The target is the transcriptional repressor SdpR from Clostridia, or one domain of it: MDLIIILKAFSDENRIRILNLLNHGELCVCEIEYILNMSQSNVSRHLNRLNYAKIIESYKKAQFVYYKLNDDTIKEHRFIKSILNNELYKIRQCKIDLDNLKKYRELKIDCNTMNLNKINS

The starting design is a minibinder of 67 residues: PSEPEILAEQAARYFYSFFRAGRDDPEADRLDDLAIDLFEQYLIGREAGDTAAAEEAKRKFLELINQ

The site is largely helical, bringing together the target's N-terminal stretch, including Leu3, Ile4, Leu7, Phe10 and Ser11, and a later stretch bearing His77, Phe79, Ile83, Glu87 and Leu88. The binder's first helix spans both, while its second lies against the N-terminal stretch. All structures and outcomes here come from computational prediction, not measurement.

Does lysine in place of Glu5, in the binder's first helix, strengthen binding? No, predicted binding gets weaker. Glutamate rests against the target's His77 and hydrogen-bonds to it, whereas lysine turns to the target's Leu3 and the backbone of Glu76. These appear to be poor compensation, and Glu5 stays.

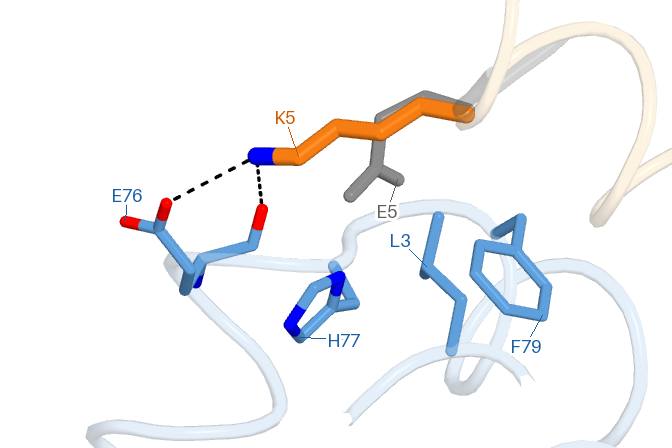
Lysine in place of Glu5, with the old side chain gray, the new one orange, and target Leu3, Glu76, His77 and Phe79 blue. Dashes in these pictures mark polar contacts in a single prediction; only those that persist from model to model count as bonds in the text.

What happens to affinity with isoleucine in place of Phe15, further along that helix? Predicted affinity rises, and this becomes the best design so far. The ring touches the target's Leu7, Phe10 and Ser11, and isoleucine keeps only Ser11. However, binder Ala12 now meets target Phe10, and binder Glu9 hydrogen-bonds to target Ser82, so a smaller side chain may let the helix settle better.

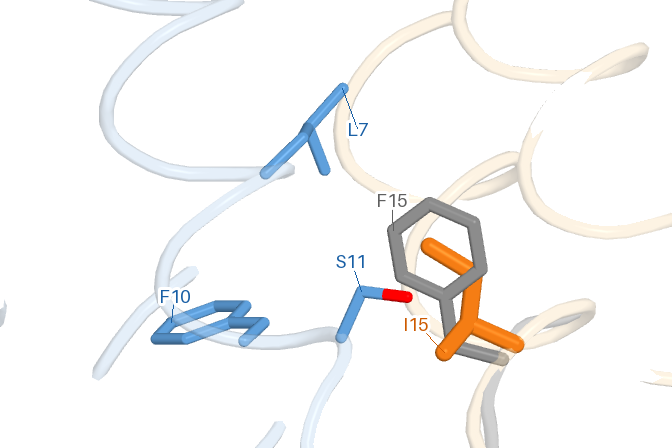
Isoleucine in place of Phe15, beside target Leu7, Phe10 and Ser11.

Can valine in place of Phe39, in the second helix, be regarded as beneficial? No, it is predicted to be inconsequential. Phenylalanine covers the target's Leu3, Ile4 and Leu7, while valine reaches only Ile4, and binder Ala12 parts from target Phe10. A small hydrophobic group seems sufficient, but with nothing gained, Phe39 stays.

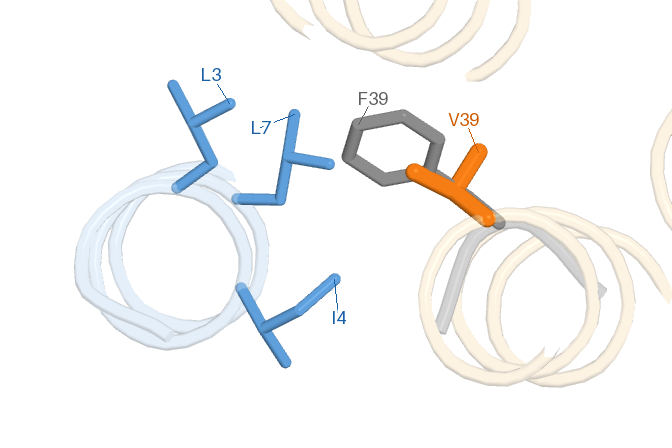
Valine in place of Phe39, beside target Leu3, Ile4 and Leu7.

Do leucine in place of Glu5 and histidine in place of Glu40 together tend to improve or spoil binding? They spoil predicted binding badly, and neither is kept. Leucine cannot hydrogen-bond through its side chain, and it leaves the target's His77 and Phe79 for Leu3. Histidine, in the second helix, preserves glutamate's contacts with target Met1 and Ile4. Binder Glu9 also loses its bond to target Ser82. The visible damage points toward position 5, but this trial cannot apportion the blame.

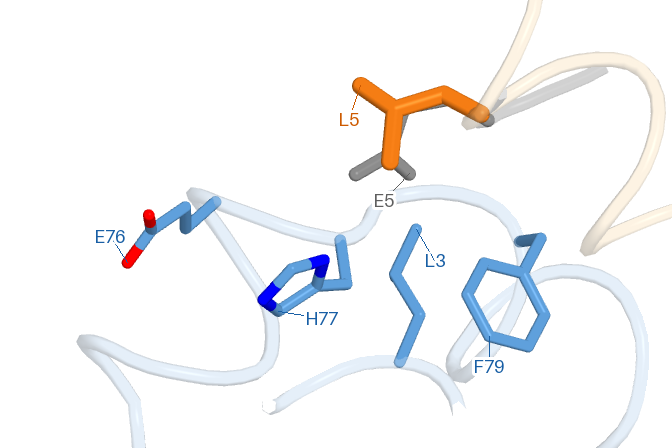
Leucine in place of Glu5, with target Leu3, Glu76, His77 and Phe79.

Which label suits threonine in place of Glu9, in the first helix: beneficial, detrimental or neutral? Detrimental, by a large predicted margin. Glutamate lies against the target's Phe79 and hydrogen-bonds to Ser82, while threonine only grazes Phe79. Binder Glu5 also loses target His77, and binder Ala8 loses target Leu3. Short, branched and less comfortable in a helix, threonine may unsettle this whole end of the interface. Glu9 stays.

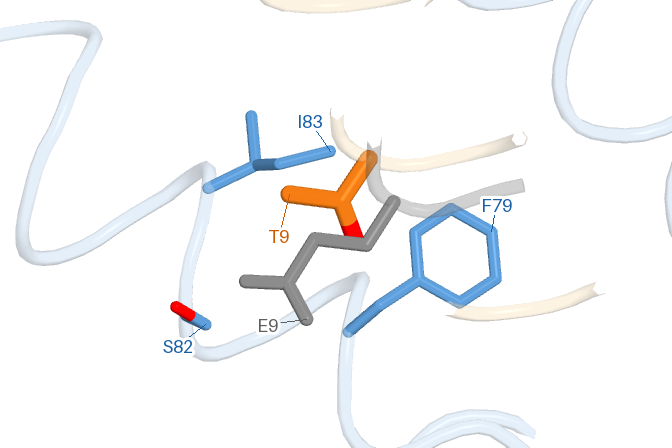
Threonine in place of Glu9, with target Phe79, Ser82 and Ile83.

Does alanine in place of Glu40 strengthen binding? No, modelled binding weakens, so glutamate remains. Alanine still meets the target's Ile4 but falls short of Met1, and binder Ile36 slips off target Ile4. The length of glutamate probably helps cover the target's N-terminus, since even a charged side chain has a carbon stem that can pack.

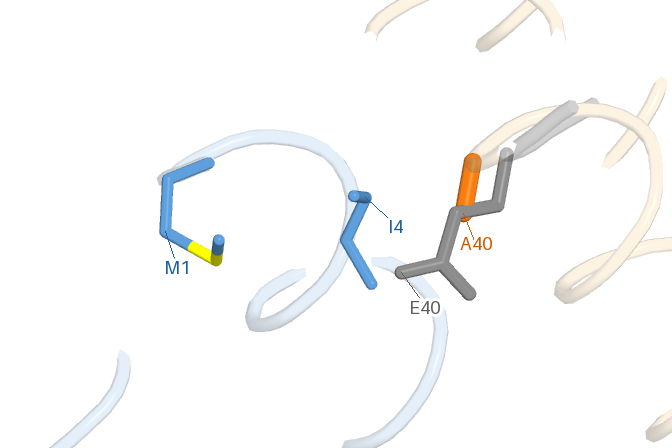
Alanine in place of Glu40, beside target Met1 and Ile4.

What happens to affinity with arginine in place of Asp29 and isoleucine in place of Asp32, both in the second helix? Computed affinity rises, and both join the best design so far. Asp29 has no lasting partner on the target, but the longer arginine hydrogen-bonds to the backbone of target Ser11. Position 32 only brushes that serine before and after. Elsewhere, binder Phe19 gains target Ser11 and binder Glu40 forms a salt bridge with target Lys8, while some contacts lapse, including binder Glu9's bond to target Ser82. Arginine's bond is a plausible cause, as is shedding negative charge, but neither substitution is tested alone.

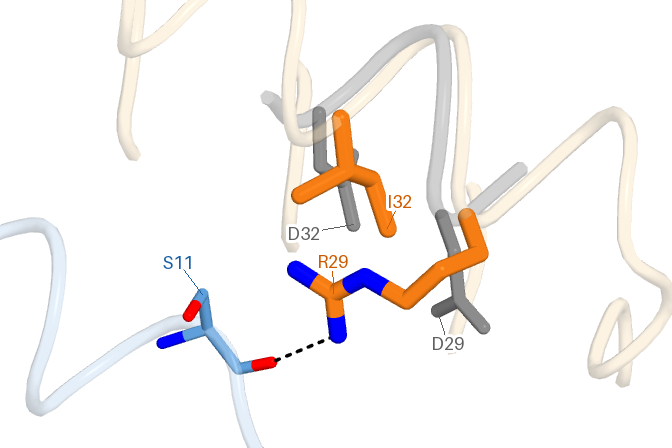
Arginine in place of Asp29 and isoleucine in place of Asp32, with target Ser11.

Can valine in place of Ile44, in the second helix, be counted as beneficial? No, it makes little predicted difference and is set aside. Isoleucine has no consistent contact, and valine merely skims the target's Met1. Binder Phe39 and Leu43 gain target Ile4 as binder Ile36 loses it, apparently an even exchange.

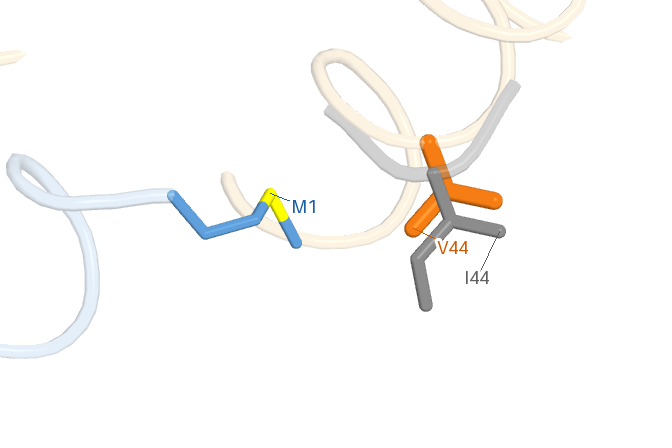
Valine in place of Ile44, with target Met1.

Does valine in place of Glu5 tend to improve or spoil binding? It tends to spoil it in the prediction, and Glu5 stays. Like lysine and leucine, valine gives up the target's His77 and settles against Leu3. Binder Ile15 and Ile36 pick up target Leu7, but hydrophobic contact of this kind does not seem to replace the polar link to histidine.

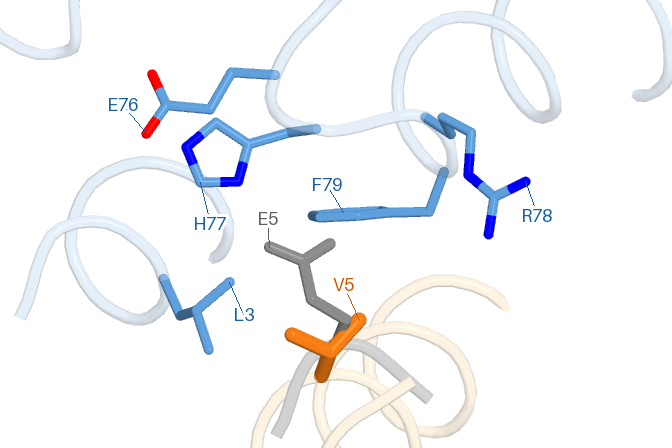
Valine in place of Glu5, with target Leu3, His77 and Phe79.

Is histidine in place of Glu5, together with tryptophan in place of Phe39, beneficial, detrimental or neutral? Strongly detrimental, as modelled, and both are dropped. Histidine keeps a hydrogen bond to the target's His77 and adds Leu3 and Phe79, while tryptophan adds target Ile4 to Leu3 and Leu7. Binder Ala8 loses target Phe79 and binder Ile36 loses target Ile4, but the contacts hardly explain so large a fall. Position 5 may need glutamate's charge as well as its bond, or tryptophan may be too bulky.

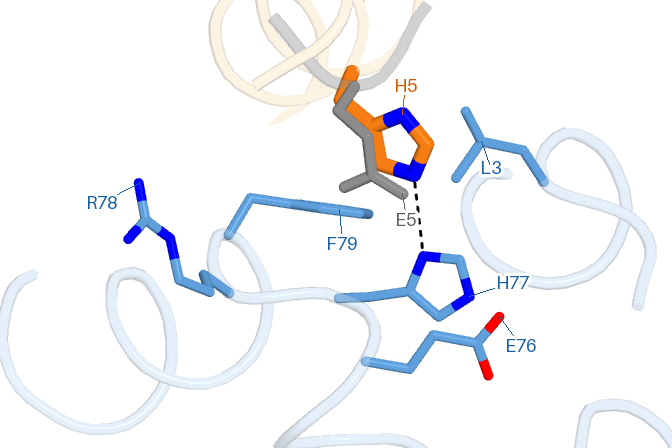
Histidine in place of Glu5, with target Leu3, His77 and Phe79.

Does histidine in place of Phe19, in the first helix, strengthen binding? No, predicted binding stays about the same, and Phe19 remains. Both rings lie along the target's Ser11, Asp12 and Glu13. Histidine trades hydrophobic contact with target Ile16 and Ile91 for a hydrogen bond to the backbone of target Phe10, and the effects may cancel.

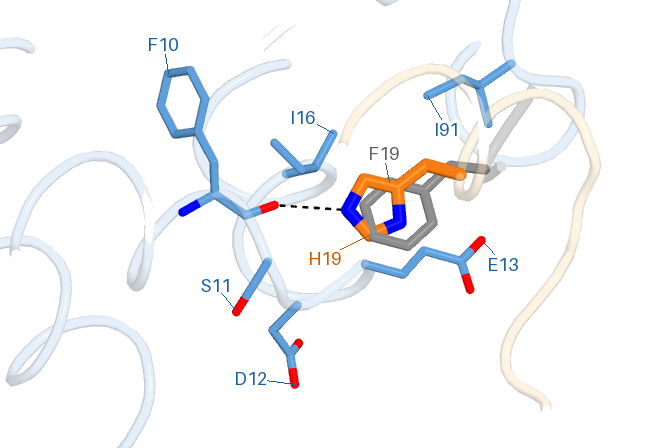
Histidine in place of Phe19, with target Phe10, Ser11, Asp12, Glu13, Ile16 and Ile91.

What happens to affinity with leucine in place of Ile32? Expected affinity holds steady, and Ile32 stays. A faint contact with the target's Ser11 disappears and nothing else shifts, which suggests that the exact shape of this hydrophobic side chain matters little.

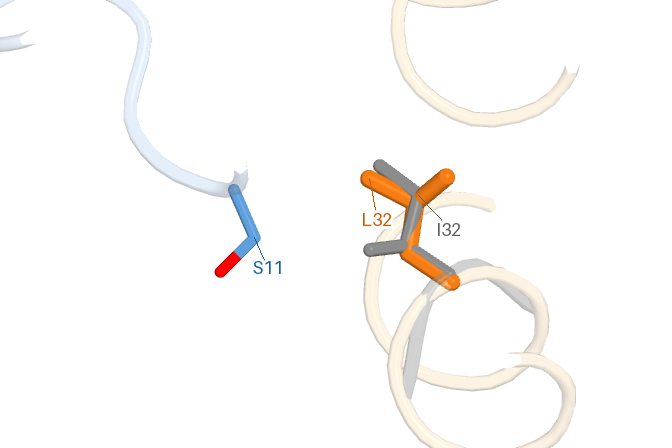
Leucine in place of Ile32, with target Ser11.

Can leucine in place of Tyr16, in the first helix, be regarded as beneficial? Yes, it is predicted to be beneficial, and it enters the best design so far. Tyrosine at this stage meets only the target's Leu88, while leucine reaches target Ile16 too. In the second helix, binder Ile36 regains target Leu7, and binder Phe39 and Leu43 take over target Ile4 from it, although the salt bridge from binder Glu40 to target Lys8 and a bond from binder Arg13 to target Ser82 are lost. A compact, wholly nonpolar side chain probably fits this hydrophobic patch better.

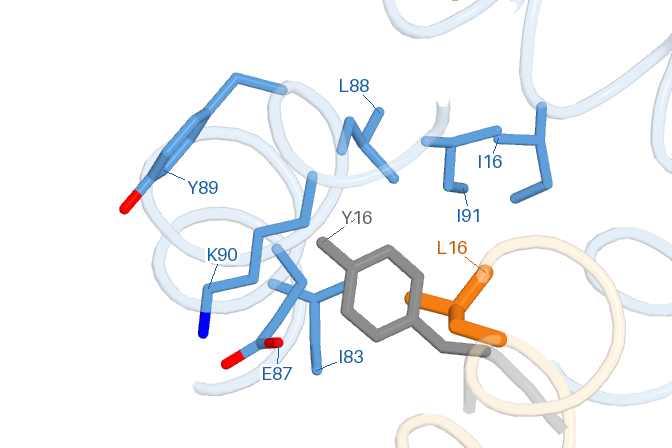
Leucine in place of Tyr16, with target Ile16, Ile83, Leu88 and Ile91.

Does lysine in place of Glu9 tend to improve or spoil binding? It seems to do neither in the prediction, so Glu9 stays. Lysine keeps the contact with the target's Phe79 and adds a hydrogen bond to Ser82. Since reversing the charge is tolerated here and threonine is costly in an earlier design, length and helix compatibility probably count for more than charge.

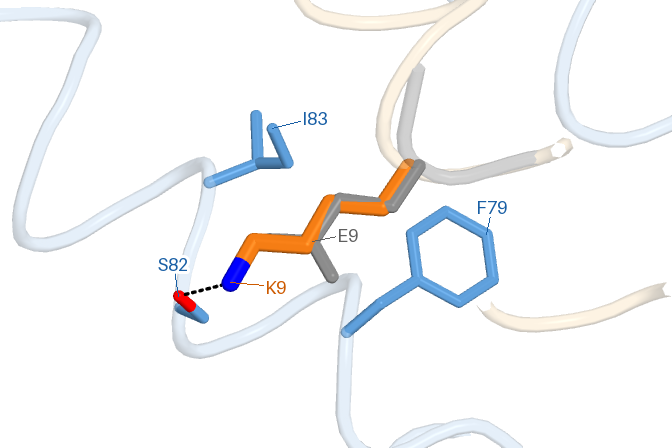
Lysine in place of Glu9, with target Phe79, Ser82 and Ile83.

Which label fits leucine in place of Ala12 together with valine in place of Phe39: beneficial, detrimental or neutral? Neutral, as computed, and neither is carried forward. In the first helix, leucine keeps the target's Phe10 and Ile83 and gains Phe79, which binder Ala8 loses. Valine gives up target Leu3. The extra bulk at position 12 seems to redistribute contact, though opposing effects could be hidden in the pair.

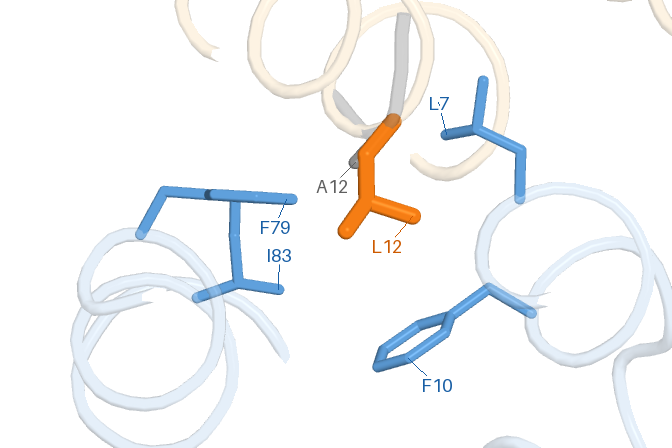
Leucine in place of Ala12, with target Leu7, Phe10, Phe79 and Ile83.

Does serine in place of Ile44 strengthen binding? No, modelled binding is about the same, and Ile44 stays. The small polar side chain loses only a glancing contact with the target's Met1, as befits a position at the rim of the interface.

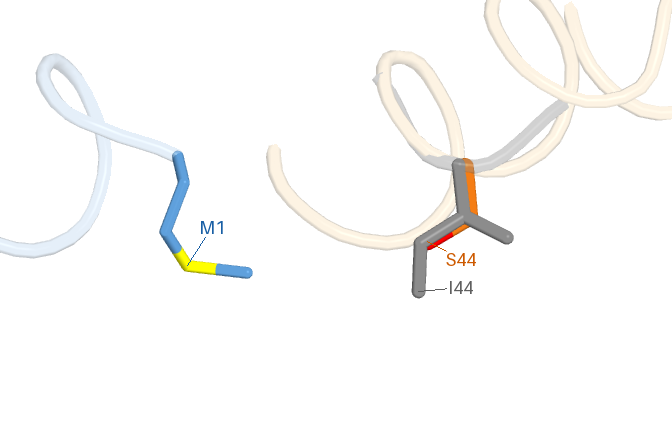
Serine in place of Ile44, with target Met1.

What happens to affinity with valine in place of Phe39 alone, now that the binder carries Leu16, Arg29 and Ile32? Predicted affinity holds steady, and Phe39 is retained. Valine loses the target's Leu3 but keeps Ile4 and Leu7, which appears to be enough. This also suggests that leucine at position 12 has little effect of its own in the paired trial.

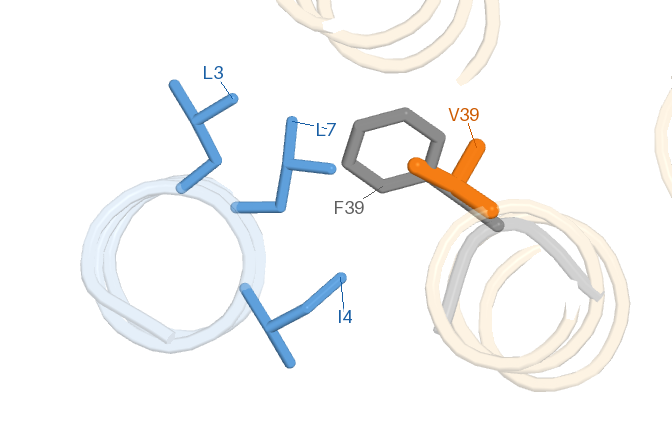
Valine in place of Phe39, beside target Leu3, Ile4 and Leu7.

Can phenylalanine in place of Ile44 be considered beneficial? No, it is computed to be inconsequential and is not kept. A slight contact with the target's Met1 gives way to an equally slight one with Ile4. Even a large ring seems to find little to hold here.

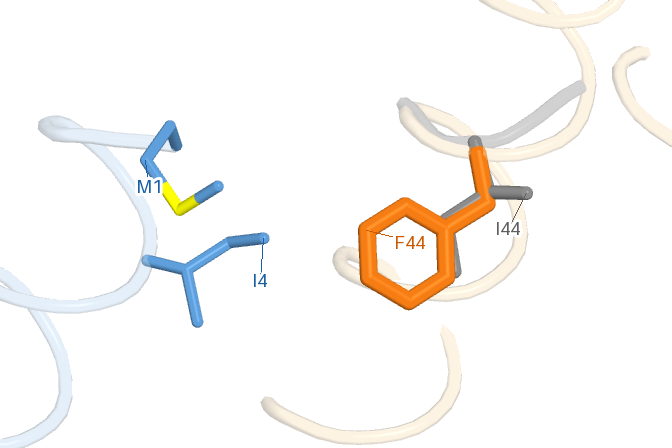
Phenylalanine in place of Ile44, with target Met1 and Ile4.

Does asparagine in place of Arg13, in the first helix, tend to improve or spoil binding? By prediction it does neither, and Arg13 stays. Arginine lies against the target's Ile83 and forms a salt bridge with Glu87, while asparagine scarcely reaches either, and binder Ala12 loses target Ile83. The contacts do not explain this tolerance, though surface salt bridges often contribute little because water competes for both partners.

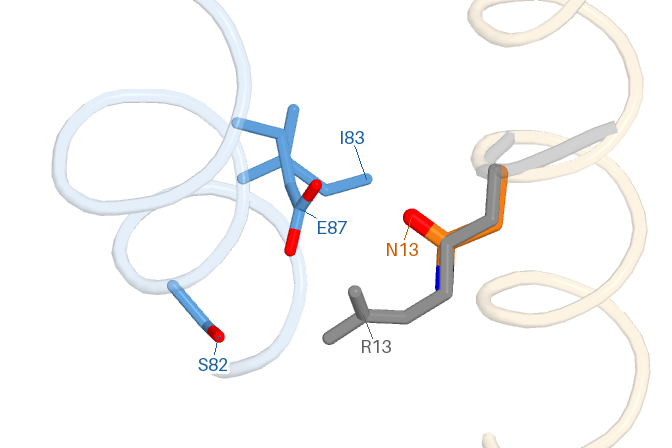
Asparagine in place of Arg13, with target Ser82, Ile83 and Glu87.

The best design overall carries Ile15, Leu16, Arg29 and Ile32, and its confidently predicted interface ranks far above that of the starting design: PSEPEILAEQAARYILSFFRAGRDDPEARRLIDLAIDLFEQYLIGREAGDTAAAEEAKRKFLELINQ

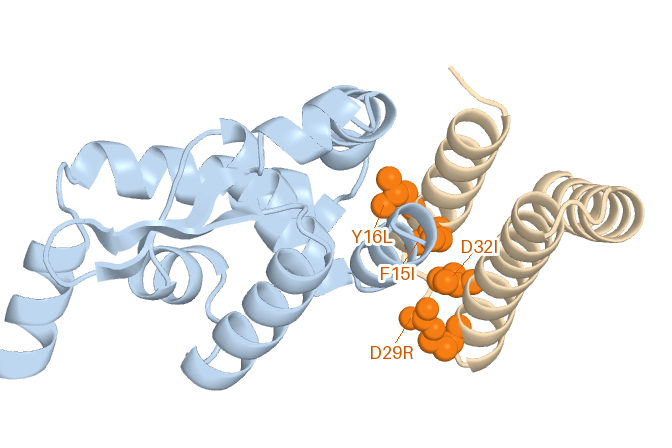
The whole final complex, with the target pale blue, the binder pale orange, and the side chains that differ from the start as orange spheres.

Against SdpR, the predictions favor a first helix with glutamate at position 5 to meet target His77, and a long side chain of either charge at position 9 to lie against target Phe79. Alanines at binder positions 8, 11 and 12 sit close to the hydrophobic surface. At positions 15 and 16, isoleucine and leucine are preferred to the starting aromatic rings, facing target Ser11 and the patch of target Ile16 and Leu88 respectively. Binder Phe19 and Arg20 extend the interface, the latter through a salt bridge to target Glu87 whose value is untested.

In the second helix, the favored design covers the target's Met1, Leu3, Ile4 and Leu7 with binder Ile36, Phe39 and Leu43, though valine serves about as well at 39. Glutamate is preferred to alanine at 40, and Arg29 and Ile32, as a pair, to aspartates near target Ser11. Binder positions 13, 19 and 44 tolerate the alternatives tried. What the predictions advise against is replacing Glu5, putting a short branched residue such as threonine at 9, trimming Glu40 to alanine, and crowding positions 15 and 16 with aromatic rings.